# Mutating a minibinder against a Rhodococcus DUF1059 protein

The target was a DUF1059 domain-containing protein from Rhodococcus.

Target sequence: MLAKPCEQAQNCDMKHTMSDDELRRAIREIQDRAHDARKRGDDVAAEELDRTVRGYQEQMMQRL

Starting binder sequence: SQAAVRAIVRFLRKMLRKIRRLVRRSKLPKRIRRALRRKVRFLFRAVDRHEPIALADPAGSARAHDNLADDIVDLAPEVRAKLL

Here is the predicted structure of the unmutated complex.
């Protein structure tokens, strides 16, 4: 048995079908990254991460 | 910045309007529609209370925006589950 940290953790490496739970988790993770970027003064990174969050939130809304 | 706050608040209201429209047009039982409409109304009021606070302190309001957005987004799968 081989436990590769990257490939086995990404057994579903096709990104086209994210569940609602996966979307919520991704939103929370990226929100935290944006907060960390603000704390270190990296406003460009924070703004990019905020835009990514809004995109995922819009996907949740499109799923009705 | 205040411009960023205004953009985020506009986005939050846009999401709430979409959910409200979906609930109004749904064939869900009246009891369930009424409960969802109450949740939507509560969140609109929360956004209304949040906006002046965030405009006064844009840097300090980021986590509050995240929390409001999470609450609103969580309604989408709730409504979808009831429609299915």
């Amino acid at each position: 048995m081989l436990a590769k940290p990257c490939e086995q953790a990404q057994n579903c490496d096709m990104k086209h079908t994210m569940s609602d739970d996966e979307l919520r988790r991704a939103i929370r993770e990226i929100q935290d990254r944006a907060h960390d970027a603000r704390k270190r003064g990296d406003d460009v990174a924070a703004e990019e991460l905020d835009r990514t969050v809004r995109g995922y939130q819009e996907q949740m809304m499109q799923r009705l | 910045s205040q411009a960023a706050v205004r953009a985020i608040v506009r986005f939050l209201r846009k999401m709430l309007r979409k959910i409200r429209r979906l609930v109004r047009r749904s064939k869900l039982p009246k009891r369930i529609r009424r409960a969802l409409r109450r949740k939507v109304r509560f969140l609109f009021r929360a956004v209304d209370r949040h906006e002046p606070i965030a405009l006064a302190d844009p840097a300090g309001s980021a986590r509050a925006h995240d929390n409001l957005a999470d609450d609103i987004v969580d309604l989408a799968p709730e409504v979808r589950a009831k429609l299915l």

All structures here were computed rather than measured, so every effect on binding is a prediction.

## Design 1: arginine 80 to phenylalanine

Mutating arginine 80 to phenylalanine lowered predicted affinity relative to the starting binder, which remained the template (the best design so far). On binder helix 3, Arg80 had formed a salt bridge with target Asp20, hydrogen-bonded to the backbone of target Arg63, and rested against target Arg63 and Leu64. Phenylalanine can make neither polar interaction, a plausible reason why this design could not be placed reliably on the target.

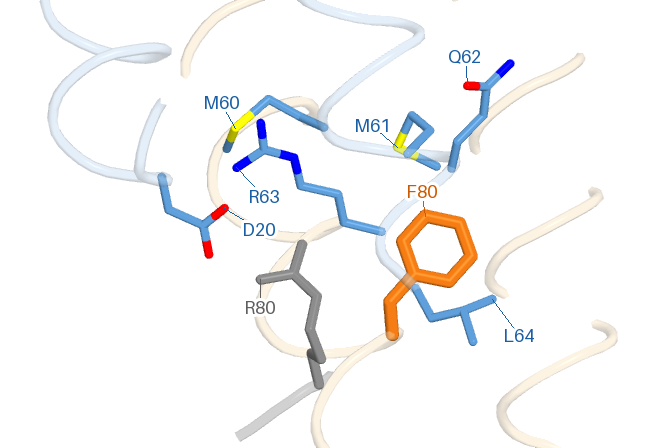
Arginine 80 to phenylalanine, overlaid on the template's pose, with the old side chain gray, the new one orange, and target Asp20 and Met60 through Leu64 blue. Here and below, any dashes link polar atoms that lie close in one sampled model; the description keeps to bonds found in a majority of the models.

## Design 2: arginine 80 to leucine

Predicted affinity was also lower with arginine 80 to leucine, and the binding arrangement was uncertain. Leucine suits a helix and might have suited target Leu64, but it offers no charge for target Asp20 and no side-chain donor for the target backbone.

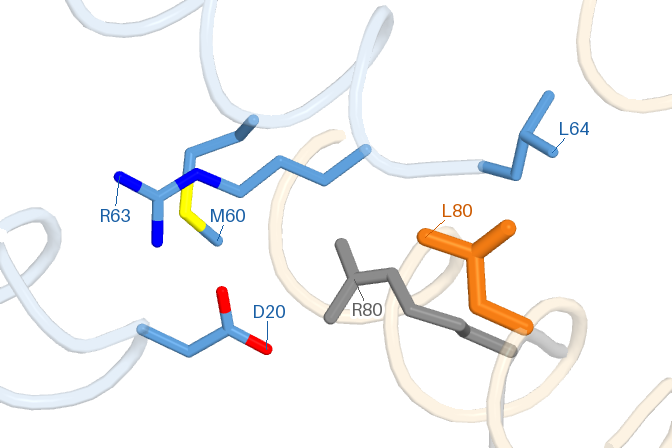
Arginine 80 to leucine, overlaid on the template's pose, with target Asp20, Met60, Arg63 and Leu64.

## Design 3: aspartate 66 to lysine

Changing aspartate 66 to lysine gave lower predicted affinity. Asp66, on binder helix 3, had lain against target Gln31, whereas the lysine's contacts could not be established. Reversing the charge may have been unfavorable so near the positive target Arg38.

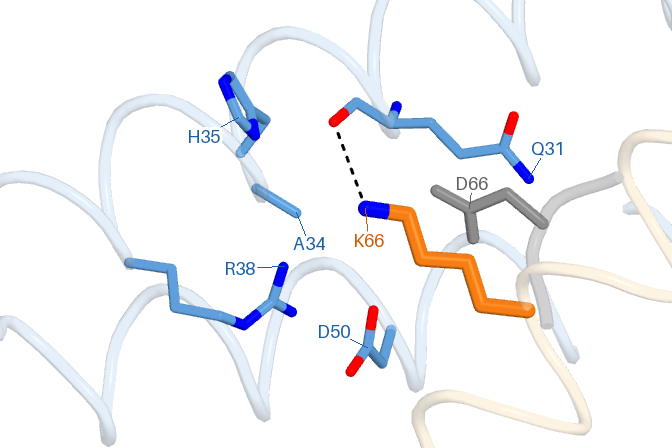
Aspartate 66 to lysine, with target Gln31, His35, Arg38 and Asp50.

## Design 4: leucine 22 to aspartate

The mutation of leucine 22 to aspartate lowered predicted affinity. On binder helix 1, Leu22 had made a hydrophobic contact with target Leu64. No dependable complex emerged with aspartate, perhaps because a carboxylate is costly to pull out of water beside a nonpolar side chain.

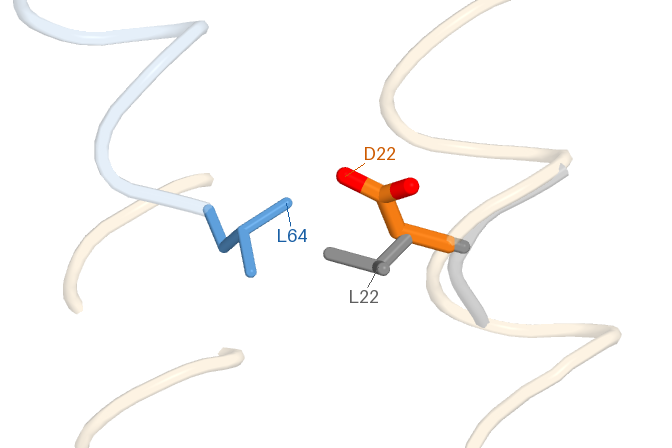
Leucine 22 to aspartate, overlaid on the template's pose, with target Leu64.

## Design 5: alanine 62 to aspartate and arginine 63 to asparagine

Together, alanine 62 to aspartate and arginine 63 to asparagine left predicted affinity lower. On binder helix 3, Ala62 had touched target Arg38, while Arg63 had paired with target Asp32 and leaned on target His35. Neutral asparagine cannot keep that salt bridge, which may explain the decline, but the new placement was uncertain and neither mutation was tried alone.

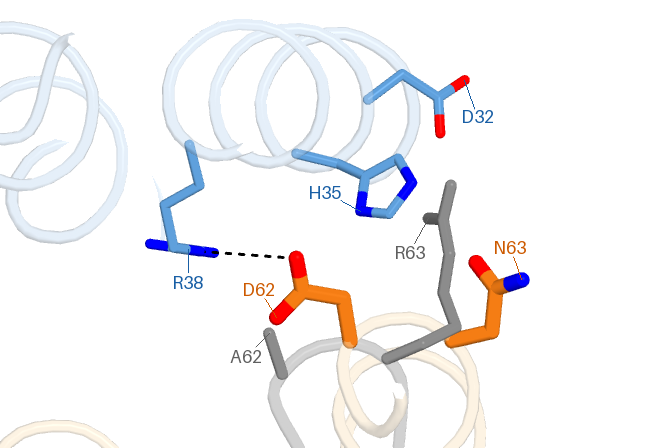
Alanine 62 to aspartate and arginine 63 to asparagine, with target Asp32, His35 and Arg38.

## Design 6: methionine 15 to arginine

Predicted affinity fell with methionine 15 to arginine. Met15, on binder helix 1, had nestled against target Met61, and the mutant had no well-defined binding position. Arginine is also long and flexible, but its charged tip probably matched this nonpolar partner poorly.

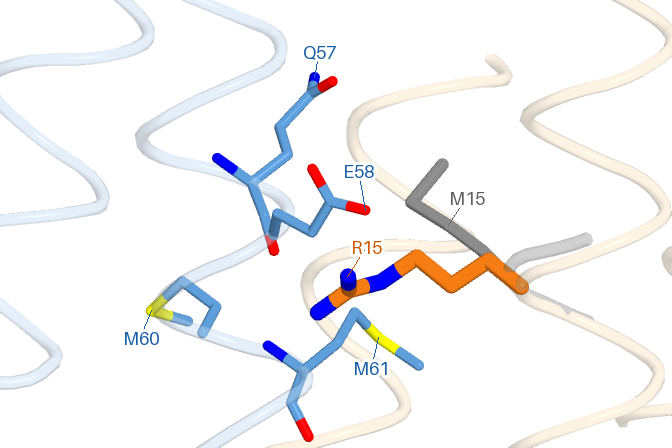
Methionine 15 to arginine, overlaid on the template's pose, with target Gln57, Glu58, Met60 and Met61.

## Design 7: alanine 62 to leucine and proline 77 to alanine

Combining alanine 62 to leucine with proline 77 to alanine produced lower predicted affinity. The original residues, far apart along binder helix 3, had contacted target Arg38 and Met60, respectively. Leucine may have crowded target Arg38, but without a trustworthy complex or separate mutations, this design could not show which change was responsible.

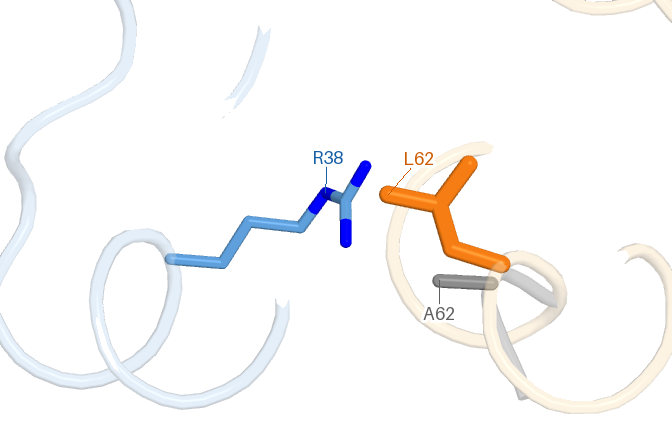
Alanine 62 to leucine, overlaid on the template's pose, with target Arg38.

## Design 8: lysine 14 to arginine

Mutating lysine 14 to arginine left predicted affinity about the same, and the template was kept. Both side chains reached from binder helix 1 to form a salt bridge with target Glu58, so either positive group appeared adequate.

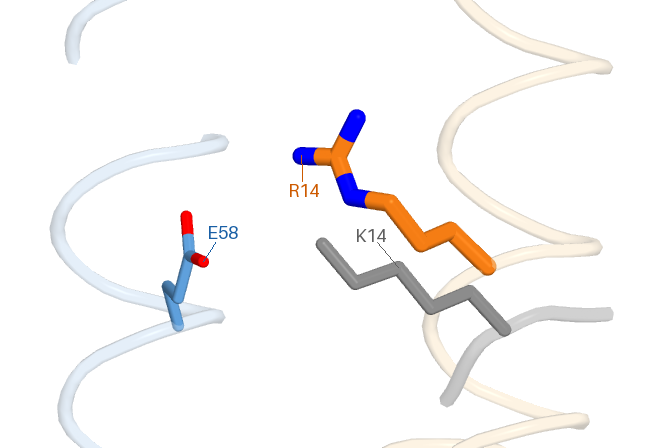
Lysine 14 to arginine, with target Glu58.

## Design 9: arginine 80 to methionine

With arginine 80 to methionine, predicted affinity was lower, and no reliable binding arrangement was found. Methionine retains much of arginine's reach but cannot replace its bonds to target Asp20 and the target Arg63 backbone. Aromatic, branched and flexible replacements had now all fallen short, suggesting that nonpolar contact alone was insufficient here.

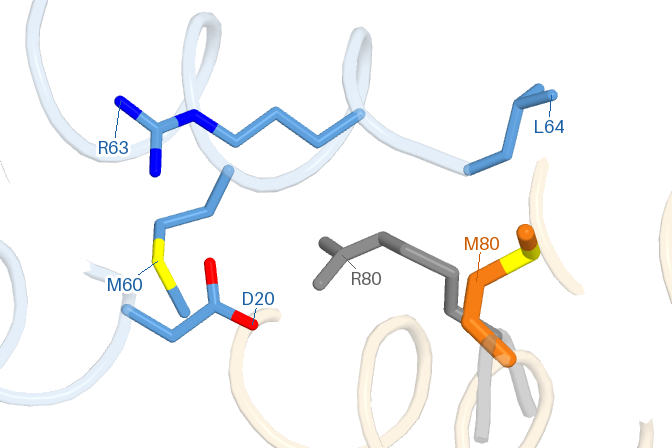
Arginine 80 to methionine, overlaid on the template's pose, with target Asp20, Met60, Arg63 and Leu64.

## Design 10: methionine 15 to valine and proline 77 to asparagine

The design carrying methionine 15 to valine and proline 77 to asparagine had lower predicted affinity. Binder Met15 and Pro77 had rested on target Met61 and Met60, respectively. Valine may have been too short, or asparagine too polar, although the new contacts were unresolved and the two effects could not be separated.

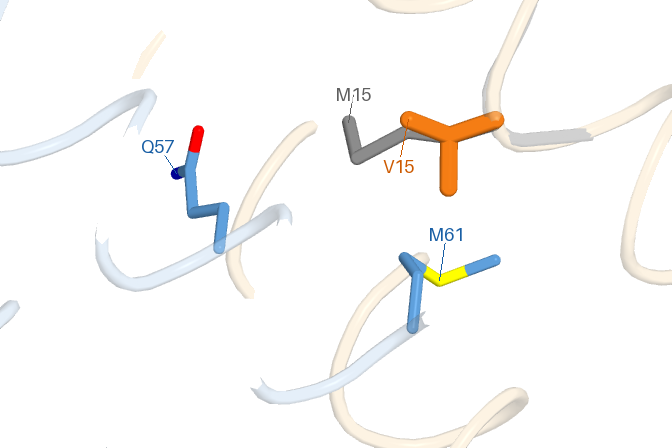
Methionine 15 to valine, overlaid on the template's pose, with target Gln57 and Met61.

## Design 11: aspartate 74 to tryptophan

Predicted affinity barely moved with aspartate 74 to tryptophan, which was not retained. Asp74, on binder helix 3, had only grazed target Arg24, whereas tryptophan lay against both target Arg24 and Met60. Meanwhile, binder Asp70 lost its hydrogen bond to target Gln31, possibly offsetting the added packing.

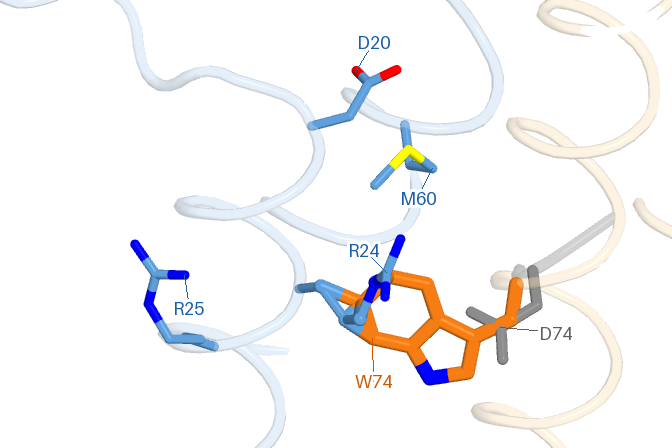
Aspartate 74 to tryptophan, with target Asp20, Arg24, Arg25 and Met60.

## Design 12: isoleucine 8 to glycine

Changing isoleucine 8 to glycine gave far higher predicted affinity, and this design became the template. Old and new residues on binder helix 1 both made only glancing contact with target Arg54. Elsewhere, binder Ser1 gained a hydrogen bond to target Glu47, and binder Pro77 lost contact with target Met60.

These contacts did not readily explain so large a gain. One possibility is that removing a bulky, branched side chain let the helix settle more comfortably against the target.

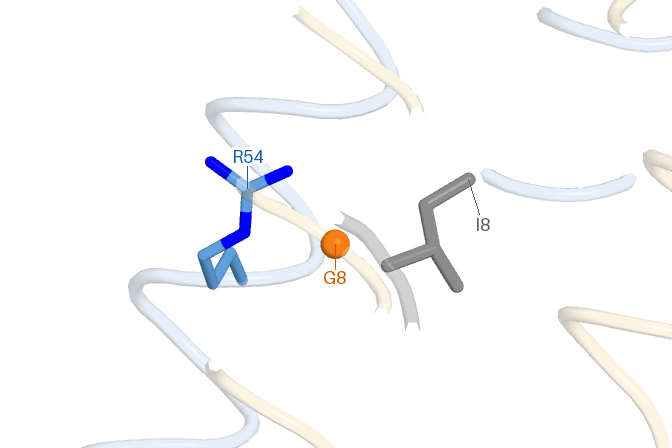
Isoleucine 8 to glycine, with target Arg54.

## Design 13: glycine 8 to alanine

On the new template, glycine 8 to alanine left predicted affinity essentially unchanged, so glycine stayed. Alanine likewise just brushed target Arg54. Their similar results suggested that small size mattered more than glycine's unusual backbone flexibility.

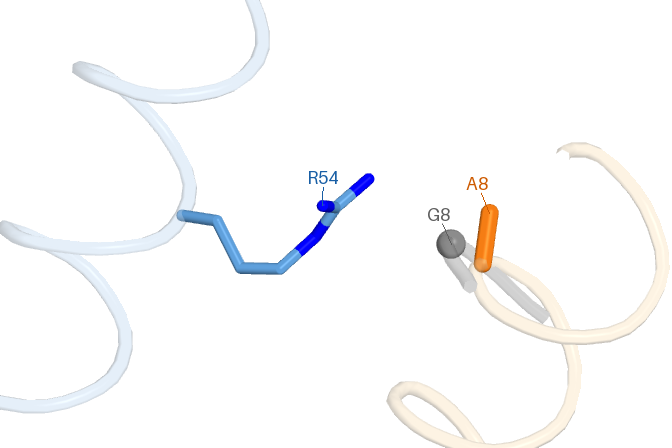
Glycine 8 to alanine, with target Arg54.

## Design 14: alanine 76 to isoleucine

Predicted affinity was higher with alanine 76 to isoleucine, which joined Gly8 in the template. From binder helix 3, alanine had reached only target Leu64, while isoleucine also engaged target Met60 and Met61. Fuller coverage of this hydrophobic patch probably supplied the gain.

Binder Arg80 also picked up packing against target Arg63. The hydrogen bond from binder Ser1 to target Glu47 disappeared, as did the contact between binder Ile19 and target Met61, so neither seemed essential.

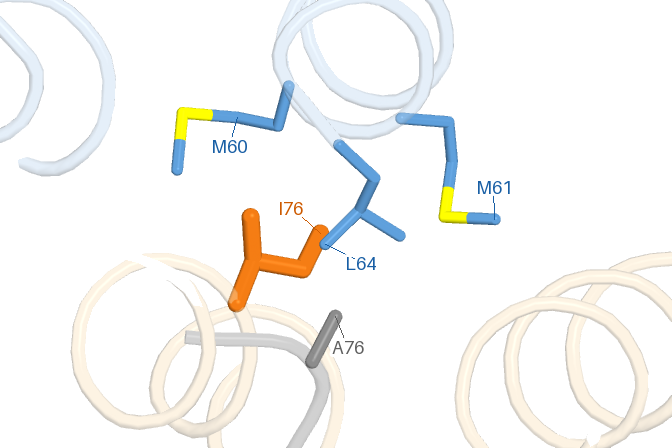
Alanine 76 to isoleucine, with target Met60, Met61 and Leu64.

## Design 15: alanine 62 to proline and aspartate 70 to asparagine

Pairing alanine 62 to proline with aspartate 70 to asparagine raised predicted affinity, and both were carried forward. Binder position 62 still touched target Arg38, and position 70 still hydrogen-bonded to target Gln31, so the contacts left the gain unexplained. Proline may have steadied the beginning of helix 3, or a neutral amide may have been easier to bury than a carboxylate. Neither mutation could be credited alone.

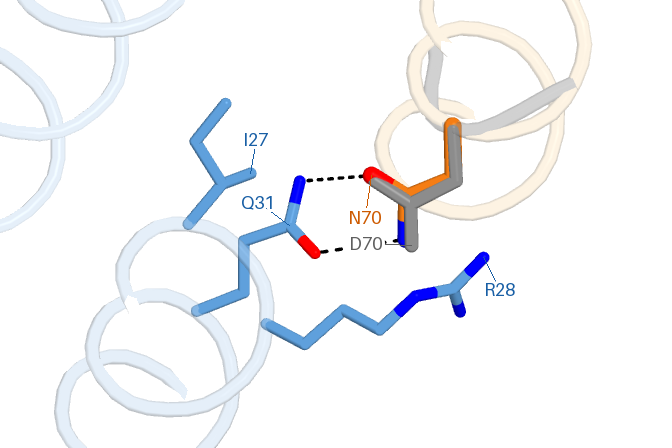
Aspartate 70 to asparagine, with target Ile27, Arg28 and Gln31.

## Design 16: proline 77 to alanine

Made alone, proline 77 to alanine yielded higher predicted affinity and entered the template. Binder Pro77 had by now been lying against target Asp20, and alanine met target Arg24 instead. Binder Phe11, Val73 and Arg80 gained packing against target Met61, Arg24 and Asp20, respectively, while binder Arg63 lost a hydrogen bond to target His35.

Proline lacks the backbone hydrogen needed within a helix, so replacing it may have let helix 3 seat better. The decline in design 7 therefore may have come from the accompanying Leu62, although the template also differed.

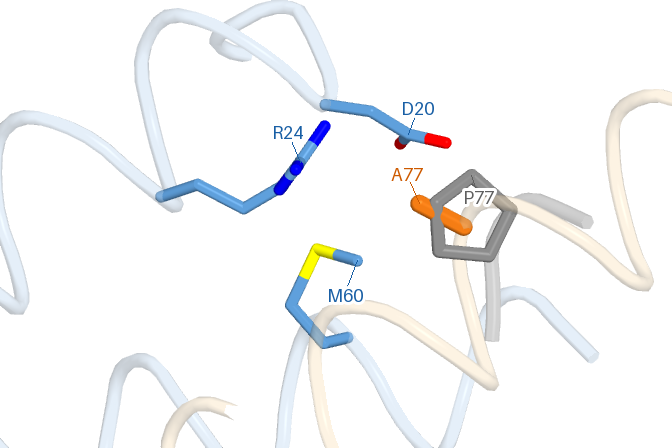
Proline 77 to alanine, with target Asp20, Arg24 and Met60.

## Design 17: aspartate 66 to histidine

Mutating aspartate 66 to histidine made little difference to predicted affinity, and aspartate was kept. Histidine preserved the contact with target Gln31 and added a hydrogen bond to target Asp50. A new hydrogen bond often just replaces one to water, which may be why it brought no clear benefit.

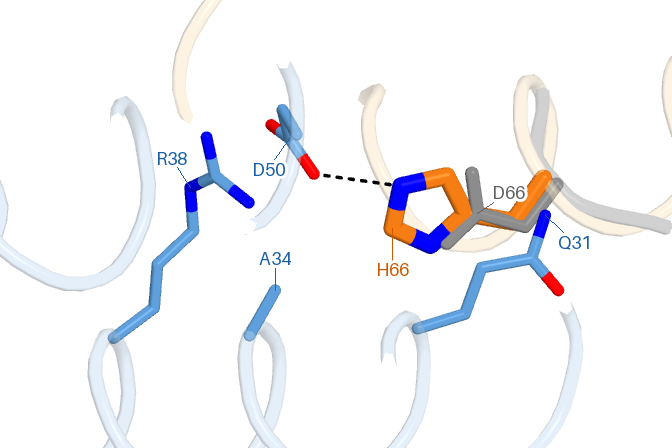
Aspartate 66 to histidine, with target Gln31, Ala34, Arg38 and Asp50.

## Design 18: valine 23 to isoleucine

Predicted affinity held roughly steady with valine 23 to isoleucine, and the template stood. Neither residue, on binder helix 1, made a persistent target contact. Binder Val79 and Arg80 both lost their packing against target Leu64, without evident cost.

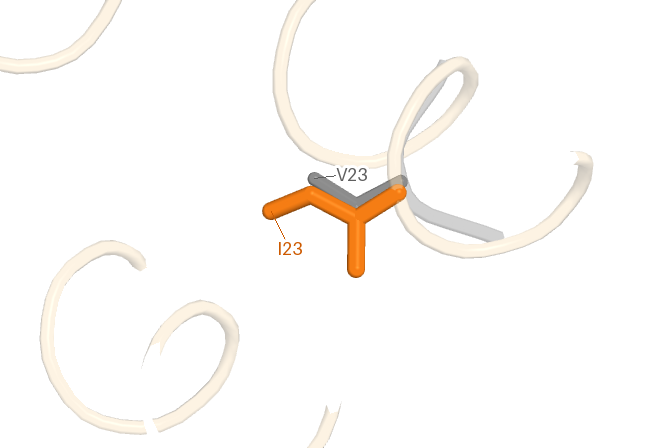
Valine 23 to isoleucine, with no target residue near enough to draw.

## Design 19: phenylalanine 42 to lysine and valine 73 to aspartate

The combination of phenylalanine 42 to lysine and valine 73 to aspartate lowered predicted affinity. Position 42, on binder helix 2, had no lasting target contact before or after. On helix 3, Val73 had touched target Arg24 and Met60, but aspartate kept only the latter, and binder Val79 lost contact with target Leu64. A charge beside methionine may have been unfavorable, or losing phenylalanine may have disturbed the binder's own fold; the paired mutations left this open.

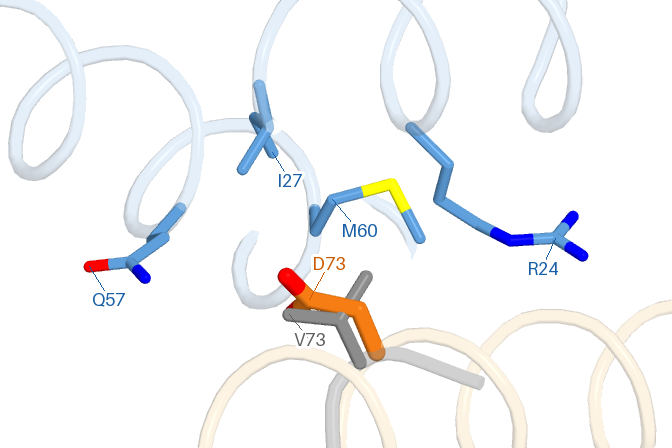
Valine 73 to aspartate, with target Arg24, Ile27, Gln57 and Met60.

## The resulting binder

Design 16 was the best overall, with far higher predicted affinity than the start and a confidently modeled interface. It carried isoleucine 8 to glycine, alanine 62 to proline, aspartate 70 to asparagine, alanine 76 to isoleucine and proline 77 to alanine.

Final binder sequence: SQAAVRAGVRFLRKMLRKIRRLVRRSKLPKRIRRALRRKVRFLFRAVDRHEPIALADPAGSPRAHDNLANDIVDLIAEVRAKLL

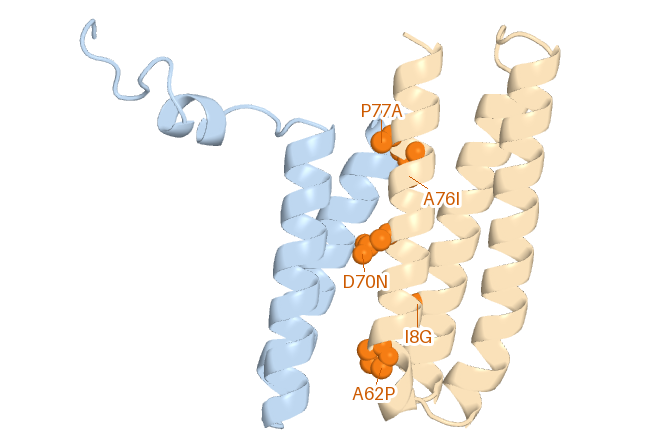
The whole final complex, with the target pale blue, the binder pale orange, and side chains that differ from the start as orange spheres.

## What this target wants from a binder

The predictions favored nonpolar coverage of target Met60, Met61 and Leu64. Binder Phe11, Met15, Val73, Ile76 and Val79 supplied it, helped by the long side chains of Lys14 and Lys18, with Lys18 also hydrogen-bonding to the target Met61 backbone. Enlarging position 76 helped, whereas extra bulk at 74 made no clear difference.

Around that patch, the favored design matched the target's polar groups. Binder Arg80, which no tested replacement equaled, engaged target Asp20 and the target Arg63 backbone. Binder Arg63 and Asp74 formed salt bridges with target Asp32 and Arg24, respectively, and binder Asn70 hydrogen-bonded to target Gln31. The predictions also favored glycine or alanine at binder position 8, alanine over proline at 77, and Pro62 together with Asn70.

They argued against a bulky isoleucine at binder position 8, nonpolar replacements at 80, lysine at 66, and charges at the hydrophobic positions 15 and 22. More tentatively, since these changes came only in pairs, they disfavored aspartate at binder position 73 and the loss of the binder's Arg63.